Fitting an antibody to a charged patch on a helix-turn-helix regulator

A protein surface that mixes positive, negative and oily side chains poses an awkward chemical problem. Covering the oily parts is favorable, but it also strips water from the charges beside them, which then need suitable partners. An antibody Fv faced such a surface on its target here, a bacterial helix-turn-helix transcriptional regulator. All structures were models, and every effect on binding was predicted from them rather than measured.

The target sequence: MNRIRDLREDRDLRQIDVSKGTGIDQKTLSNYETGKTNPDSYSIIKLAEFFQVSTDYLLGYSTISIKNHQNVINRLERIEQELSEIKKAIQNS

The starting design: VH: QVQLVQSGAEVKKPGSSVKVSCKASGYTSTRYFISWVRQAPGQGLEYLGIIFPGNGNANYNEKFKGRVTITADKSTSTAYMELSSLRSEDTAVYYCARVPFRAGGPNTGNDVWGQGTMVTVSS VL: DVVMTQSPLSLPVTLGQPASISCRSSQSLLDSDGDTWLYWFQQRPGQSPRRLIYKASNRASGVPDRFSGSGSGTDFTLKISRVEAEDVGVYYCMQDNQWPETFGQGTKLEIK

Backbone model:
């Protein structure tokens, strides 16, 4: 299940705004959101670029919206460091 | 300190082309559209088209389709409008304007305008 | 295209008096979410346009409270409660409910 509607609504955008940003006509975009038709690879790329998310996230295959795996790895390393710091703070309190 | 700064005035002959630049500063260009609007002397405002600089996708008012090209360069935060096959009735001030694109808030319309670029088409 | 019709096209007003500008659209500007996509702009002599009102009735940041917008559907009004000398200029309504965006013809406000 794709996240097109979720991404649009989270940004307080109308379908016409996404249409202006992607070149995908509003009726076609509506069909993608309801699942009547599936976006082709070109439309997926345009939408991912417009929303600034990875294609995997747009298509619902990832819960992480970061564009590439290197960013995910870097984020995981930062989270591990933060967890270690929190554990130290709790142990010393 | 959000600004749109346009290129200087131009004098052109009929049949030629003009390219007006619009440099954005003080904000993240990938979150806003840039629209282009013109105003002939003593006349009202007329919409030309809009671009999303983040991916370069542009849409044009059908009235100008085939003569107008709108582009953007993300690396310089600059949008461009090119009008070809110029006629005397294309004499106008050309404006770029930012259009908000915000999560959690309404689309508030053209919130920041460039200073305008006078294009004069005369033989 | 959605046609936007303003009246009057010329509006001479005495300083300190109210002014009212009408704008009519050829189609409803109300969307399915209950939002109305009507805007008002002011253009002072020799200046770029300035946003006054968005979504029919919301005053933009930095706009004096003597400006107010009202209306819904196809009929809209911009009011200035007490006209000041700095209010001289041309006022435009605009719609962004249907592509392409379209403007009214403008209303020139003058001090008589």
């Amino acid at each position: 299940m794709n996240r097109i509607r979720d991404l649009r609504e989270d940004r307080d955008l109308r379908q016409i705004d996404v249409s202006k940003g992607t070149g995908i006509d509003q009726k076609t975009l509506s069909n993608y959101e309801t699942g009547k038709t599936n976006p082709d690879s070109y439309s997926i790329i345009k939408l991912a670029e417009f929303f600034q998310v990875s294609t995997d996230y747009l298509l619902g295959y990832s819960t992480i919206s970061i564009k590439n795996h290197q960013n995910v790895i870097n984020r995981l390393e930062r989270i591990e460091q933060e967890l270690s710091e929190i554990k130290k703070a709790i142990q010393n309190s | 300190q959000v600004q749109l700064v346009q290129s200087g005035a131009e004098v052109k002959k009929p049949g030629s082309s003009v390219k007006v630049s619009c440099k954005a500063s003080g904000y993240t260009s990938t979150r806003y559209f840039i629209s282009w609007v013109r105003q002939a002397p003593g006349q009202g405002l007329e919409y030309l088209g809009i671009i999303f600089p983040g991916n370069g996708n542009a849409n044009y008012n059908e009235k100008f389709k085939g003569r107008v090209t709108i582009t953007a360069d993300k690396s310089t935060s600059t949008a461009y409008m090119e009008l070809s096959s110029l006629r005397s009735e294309d004499t106008a001030v050309y404006y770029c304007a930012r259009v908000p694109f915000r999560a959690g808030g309404p689309n508030t319309g053209n919130d920041v305008w460039g200073q305008g670029t006078m294009v004069t088409v005369s033989s | 295209d959605v046609v936007m019709t303003q009246s009057p096209l010329s509006l001479p007003v005495t300083l300190g008096q109210p002014a009212s500008i009408s704008c009519r659209s050829s189609q409803s500007l109300l969307d399915s979410d209950g939002d109305t996509w009507l805007y008002w702009f002011q253009q002072r002599p020799g200046q770029s346009p300035r946003r006054l009102i968005y979504k029919a009735s919301n005053r933009a940041s930095g706009v004096p409270d003597r400006f107010s917008g009202s209306g819904s559907g196809t009929d809209f009004t911009l009011k200035i409660s007490r006209v000041e000398a700095e209010d001289v200029g041309v006022y435009y309504c605009m719609q962004d409910n249907q592509w392409p965006e379209t403007f009214g013809q403008g209303t020139k406000l003058e001090i008589k």

Numbering runs sequentially along each chain, not by an antibody scheme. Binder residues are marked VH or VL, and unmarked residues belong to the target.

At the start, VL Asp96 formed salt bridges with target Arg14 and Lys20, and VL Glu101 also paired with Lys20. VH Phe33, VH Phe52 and VH Phe101 together covered Leu13, Lys20, Gly21 and Phe50. Each step was made on the current lead, the best design so far, and compared with it.

The first change, VH Arg102Gly, scored above the start and became the current lead. The arginine had only grazed Arg11 and Asp12, and glycine made similarly faint contact with Arg11 and Leu13, while VH Asn107 gained a hydrogen bond to Asp17. Removing a bulky positive group near Arg11 may have let this loop, CDR-H3, settle more comfortably.

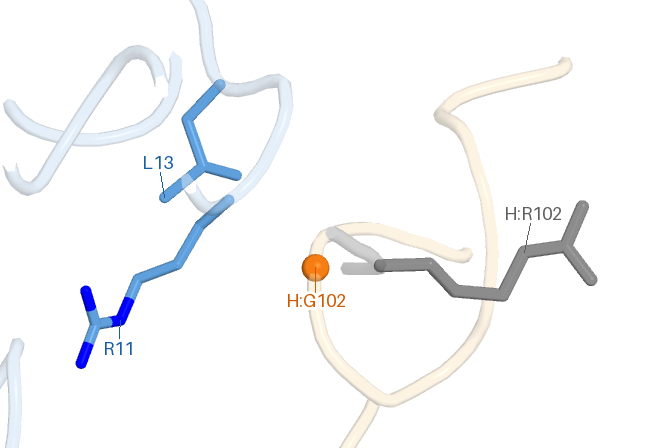
VH Arg102Gly, with the old side chain in gray, the new residue in orange and target Arg11 and Leu13 in blue. Here and below, any dashes link polar atoms that lie close in one sampled model; the text counts only contacts that most of the models share.

VL Asp31Pro scored about level with the current lead and was not kept. The aspartate had brushed Arg14, whereas proline had no lasting contact. The pose shifted, bringing VH Arg31 against the like-charged Arg78 and breaking the bond from VH Asn107 to Asp17, with little net effect.

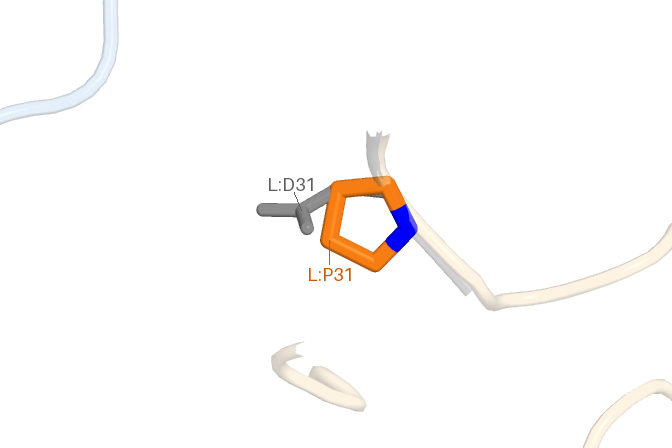
VL Asp31Pro, with the old binder overlaid on the new pose and no target residue near enough to draw.

Together, VH Ile50Val and VL Trp37Leu scored far below the current lead. The smaller side chains still touched Lys20 and Arg14, respectively. At Asp17, the VH Asn107 hydrogen bond disappeared and VH Phe33 gained a contact. Thinner coverage of the long basic side chains could explain the drop, though neither change was tested alone.

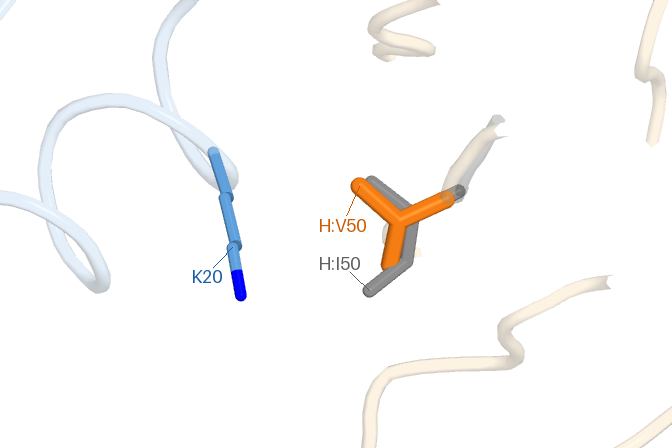
VH Ile50Val beside target Lys20.

The next step combined VH Asn57Val with VH Phe101Tyr and was expected to enhance affinity, so both were carried forward. Valine gave up a hydrogen bond to the Lys20 backbone but stayed against Gly21 and Thr22 and reached Lys46. Tyrosine kept the Leu13 contact, traded Phe50 for Asp17 and hydrogen-bonded to Lys20. New backbone hydrogen bonds also linked VH Thr30 to Gln52 and VH Asn55 to Lys46. The gain could have come from the nonpolar valine, the added hydroxyl or both.

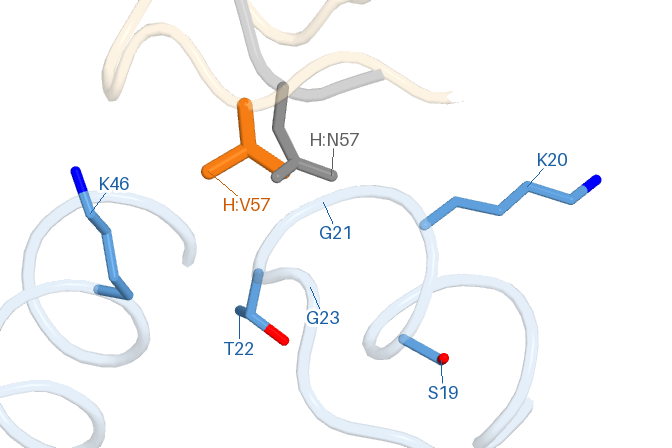
VH Asn57Val among target Ser19, Lys20, Gly21, Thr22, Gly23 and Lys46.

VH Asn55Asp with VL Asp31Lys was expected to reduce affinity sharply. The asparagine had hydrogen-bonded to the backbones of Gly21 and Lys46. Aspartate, whose side chain cannot donate such bonds, kept only its own backbone bond to Lys46 and put a negative charge near Glu49. The new lysine found no stable partner, making the VH change the likelier cause.

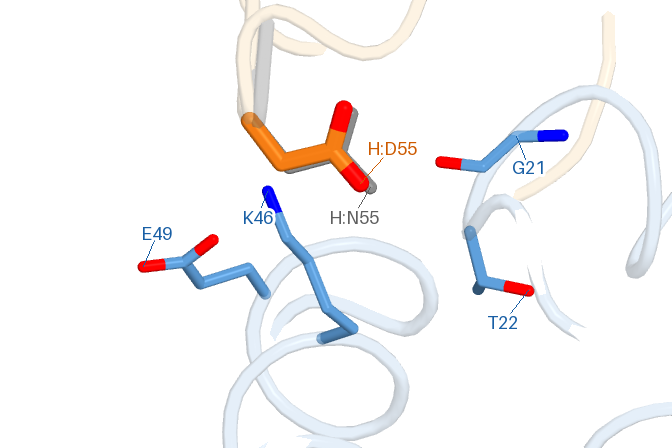
VH Asn55Asp near target Gly21, Thr22, Lys46 and Glu49, with the old binder overlaid on the new pose.

With VH Phe52Tyr, predicted affinity was essentially unchanged, and the current lead stayed. Either ring rested on Phe50. Tyrosine added a hydrogen bond to that residue's backbone, but VH Asn55 lost its bond to the Lys46 backbone, perhaps cancelling the benefit.

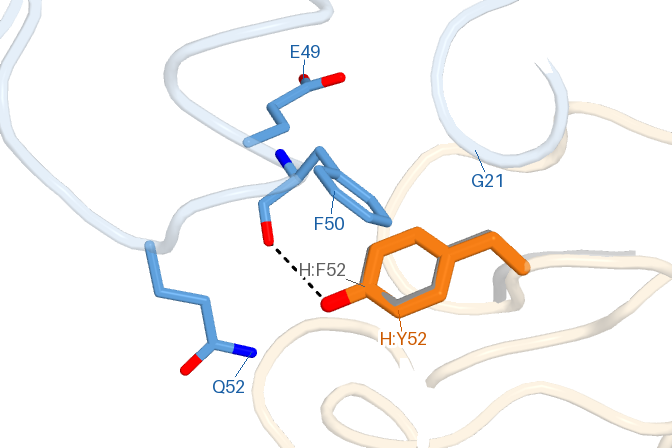
VH Phe52Tyr with target Gly21, Glu49, Phe50 and Gln52.

The pairing of VH Asn59Ser and VL Asp96Asn scored below the current lead. Serine preserved a hydrogen bond to the Lys20 backbone. VL Asn96 still hydrogen-bonded to Arg14 and Lys20, but the salt bridges were gone, and several VH contacts rearranged. A neutral amide seemed an incomplete substitute for an acid between two positive charges.

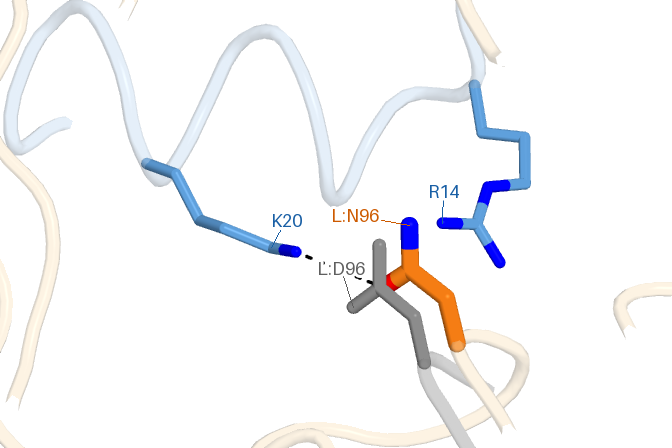
VL Asp96Asn beside target Arg14 and Lys20.

VH Phe33Trp plus VH Gly105Ser scored far below the current lead. Phenylalanine had lain against Lys20, Gly21 and Phe50, while tryptophan kept Phe50 but exchanged the others for Asp17. Serine lost the glycine's faint contacts with Arg11 and Leu13. The larger ring may have fitted poorly, or the loop may have needed glycine's flexibility.

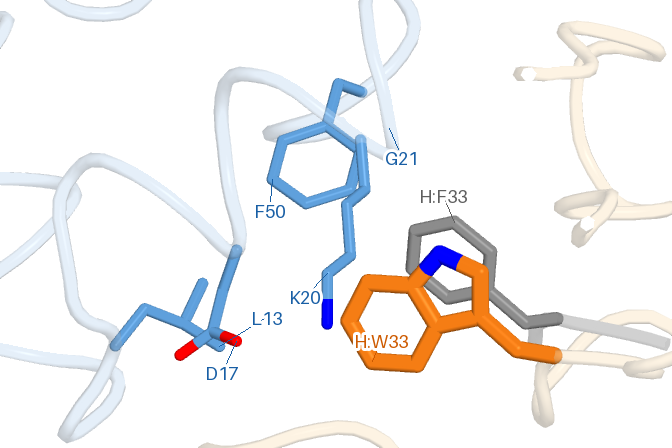
VH Phe33Trp among target Leu13, Asp17, Lys20, Gly21 and Phe50.

For VH Asn55Tyr with VH Val57Asn, the prediction was a large reduction in affinity. Tyrosine moved onto Phe50 and Gln52, abandoning the hydrogen bonds to Gly21 and Lys46. The restored VH Asn57 bonded to the Gly21 backbone but lacked valine's contacts with Thr22 and Lys46. The pose shifted and VH Phe33 left Lys20 and Gly21, suggesting that the disturbance spread beyond CDR-H2.

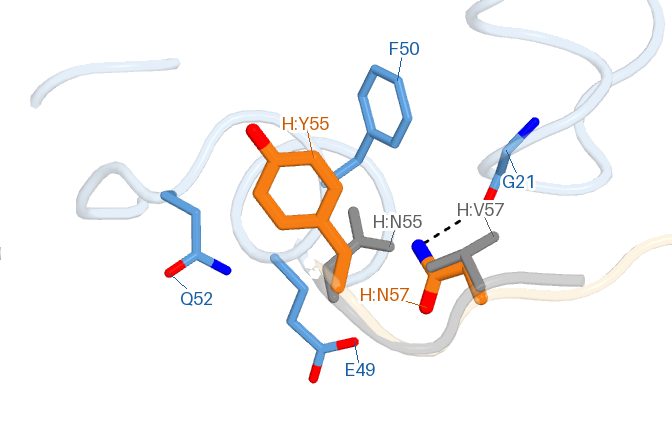
VH Asn55Tyr and VH Val57Asn near target Gly21, Glu49, Phe50 and Gln52, with the old binder overlaid on the new pose.

VH Phe33Trp returned alongside VH Asn110Phe, and the pair scored far below the current lead. This time tryptophan retained the phenylalanine's partners, and neither residue at VH position 110 had a steady hold on the target. Elsewhere, VH Thr30 and VH Ala103 lost contacts with Gln52, and VH Asn55 no longer leaned on Lys46. These losses did not clearly account for so large a drop.

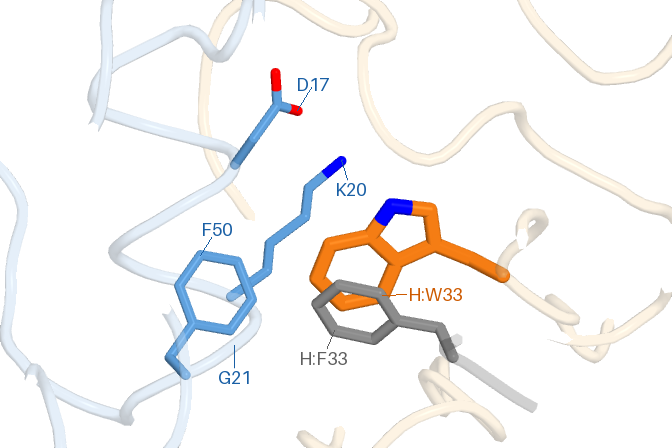
VH Phe33Trp with target Asp17, Lys20, Gly21 and Phe50.

Combining VH Tyr101Leu with VL Asp96Gln was expected to reduce affinity greatly. Leucine only skimmed Leu13 and Asp17 and could not replace tyrosine's hydrogen bond to Lys20. Glutamine kept the backbone bond to Arg14 but neither salt bridge. Lys20 thus lost polar partners from both chains, a plausible source of the penalty.

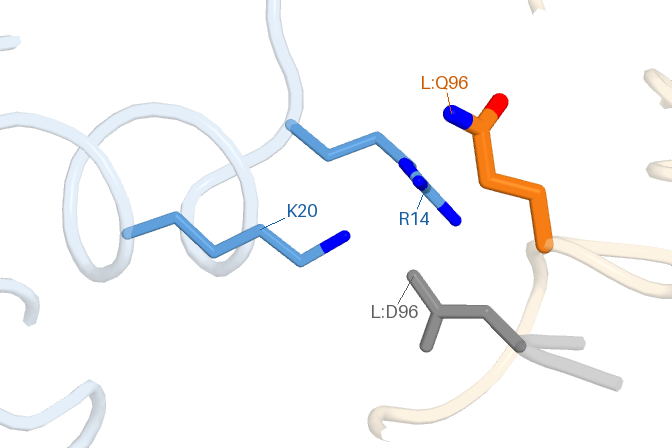
VL Asp96Gln beside target Arg14 and Lys20.

At the same positions, VH Tyr101Thr and VL Asp96Phe scored far below the current lead. Threonine touched Phe50 in place of Leu13, Asp17 and Lys20, and phenylalanine retained only the backbone bond to Arg14. New contacts, including a backbone bond from VL Asn97 to Arg14, apparently could not make up for the missing tyrosine and charge.

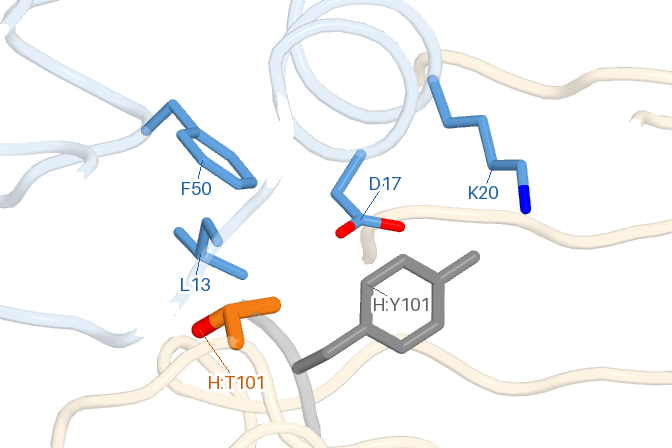
VH Tyr101Thr with target Leu13, Asp17, Lys20 and Phe50.

On its own, VH Gly102Leu was expected to reduce affinity. Glycine had sat lightly by Leu13 and Phe50, whereas leucine reached Asn74 in a shifted pose. Contacts formed at Asn74 and Phe50, but hydrogen bonds to Gln52 and the Lys46 backbone were lost. Since glycine had also scored above arginine, small size or backbone freedom probably mattered here.

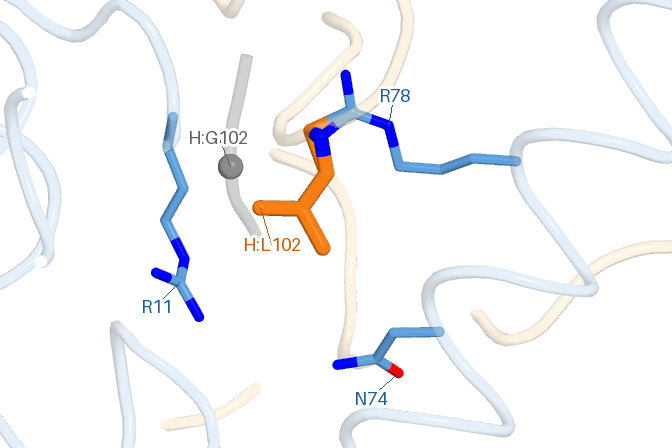
VH Gly102Leu near target Arg11, Asn74 and Arg78, with the old binder overlaid on the new pose.

A step carrying VH Phe33Glu and VH Asn55Met scored far below the current lead. The antibody adopted a different pose, in which glutamate paired with Lys20 but sat near the negative Asp17, and the ring's packing was gone. Methionine touched Phe50 and made none of the asparagine's hydrogen bonds. A new salt bridge appeared to be poor compensation.

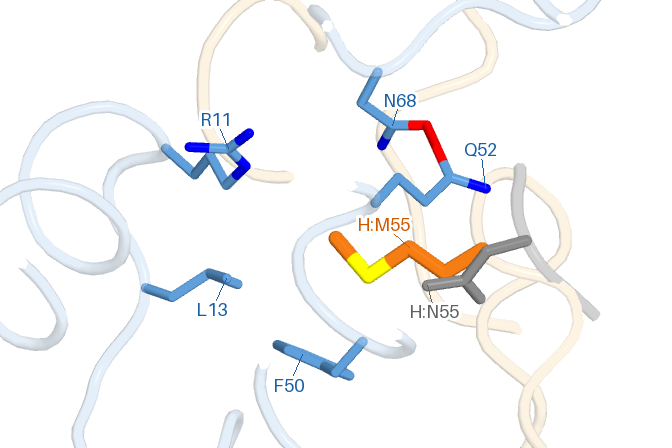
VH Asn55Met with target Arg11, Leu13, Phe50, Gln52 and Asn68, the old binder overlaid on the new pose.

VH Gly104Arg with VH Asn110Met scored above the current lead, and both were kept. Where glycine had made no lasting contact, arginine lay along Asp12 and Arg14 and formed a backbone-to-backbone hydrogen bond with Asp12. Methionine, like the asparagine before it, had no steady target partner. VH Tyr101 traded Asp17 for Arg11, VH Arg31 also drew near that positive residue, and VH Thr30 swapped its Gln52 hydrogen bond for packing. The new grip around Asp12 was the most visible explanation, although methionine may have helped shape the loop.

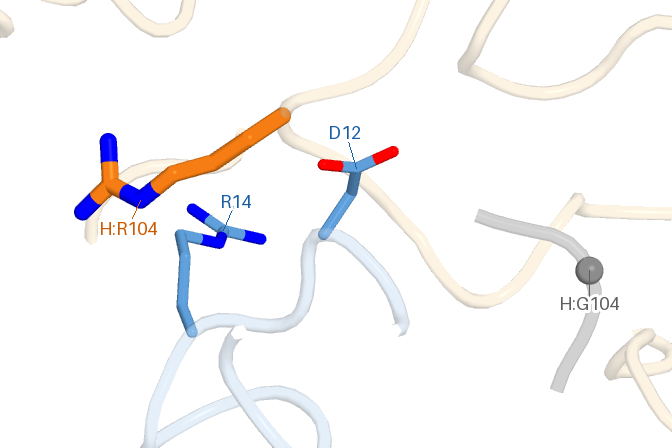
VH Gly104Arg beside target Asp12 and Arg14, with the old binder overlaid on the new pose.

That design was the best overall and scored far above the start. It carried Asn57Val, Phe101Tyr, Arg102Gly, Gly104Arg and Asn110Met, all in VH.

The final design: VH: QVQLVQSGAEVKKPGSSVKVSCKASGYTSTRYFISWVRQAPGQGLEYLGIIFPGNGVANYNEKFKGRVTITADKSTSTAYMELSSLRSEDTAVYYCARVPYGARGPNTGMDVWGQGTMVTVSS VL: DVVMTQSPLSLPVTLGQPASISCRSSQSLLDSDGDTWLYWFQQRPGQSPRRLIYKASNRASGVPDRFSGSGSGTDFTLKISRVEAEDVGVYYCMQDNQWPETFGQGTKLEIK

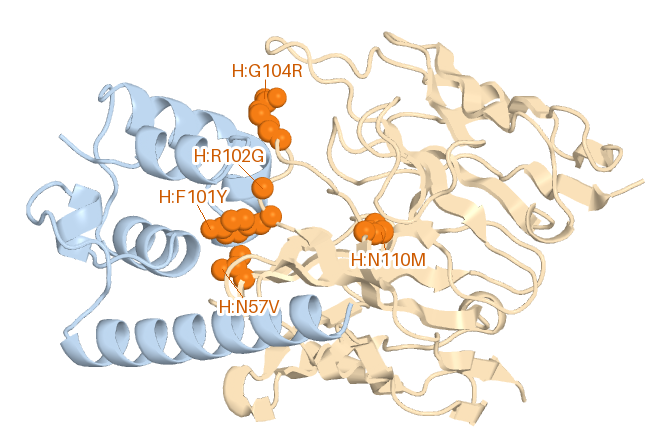
The final complex, with the target in pale blue, the binder in pale orange and side chains that differ from the start as orange spheres.

Against this target, the predictions favored meeting Arg14 and Lys20 with both charge and cover: acids at VL positions 96 and 101, flanked by VL Trp37, VL Trp99 and VH Ile50. Of these, VL Glu101 and VL Trp99 were never varied. The best models placed aromatic rings around Leu13, Gly21 and Phe50, with phenylalanine at VH 33, tyrosine at VH 101 and either at VH 52. They engaged the target's backbone through VH Asn55 and VH Asn59, with a compact valine at VH 57, and through the main chain of VH Ala103 and VH Arg104, with glycine at VH 102.

The predictions disfavored bulk at VH 102, along with designs that neutralized VL Asp96, replaced VH Asn55 or VH Phe33, removed the ring at VH 101, or shrank VH Ile50 and VL Trp37. Only the VH 102 preference was isolated by single changes, so the others are best treated as likely things to avoid.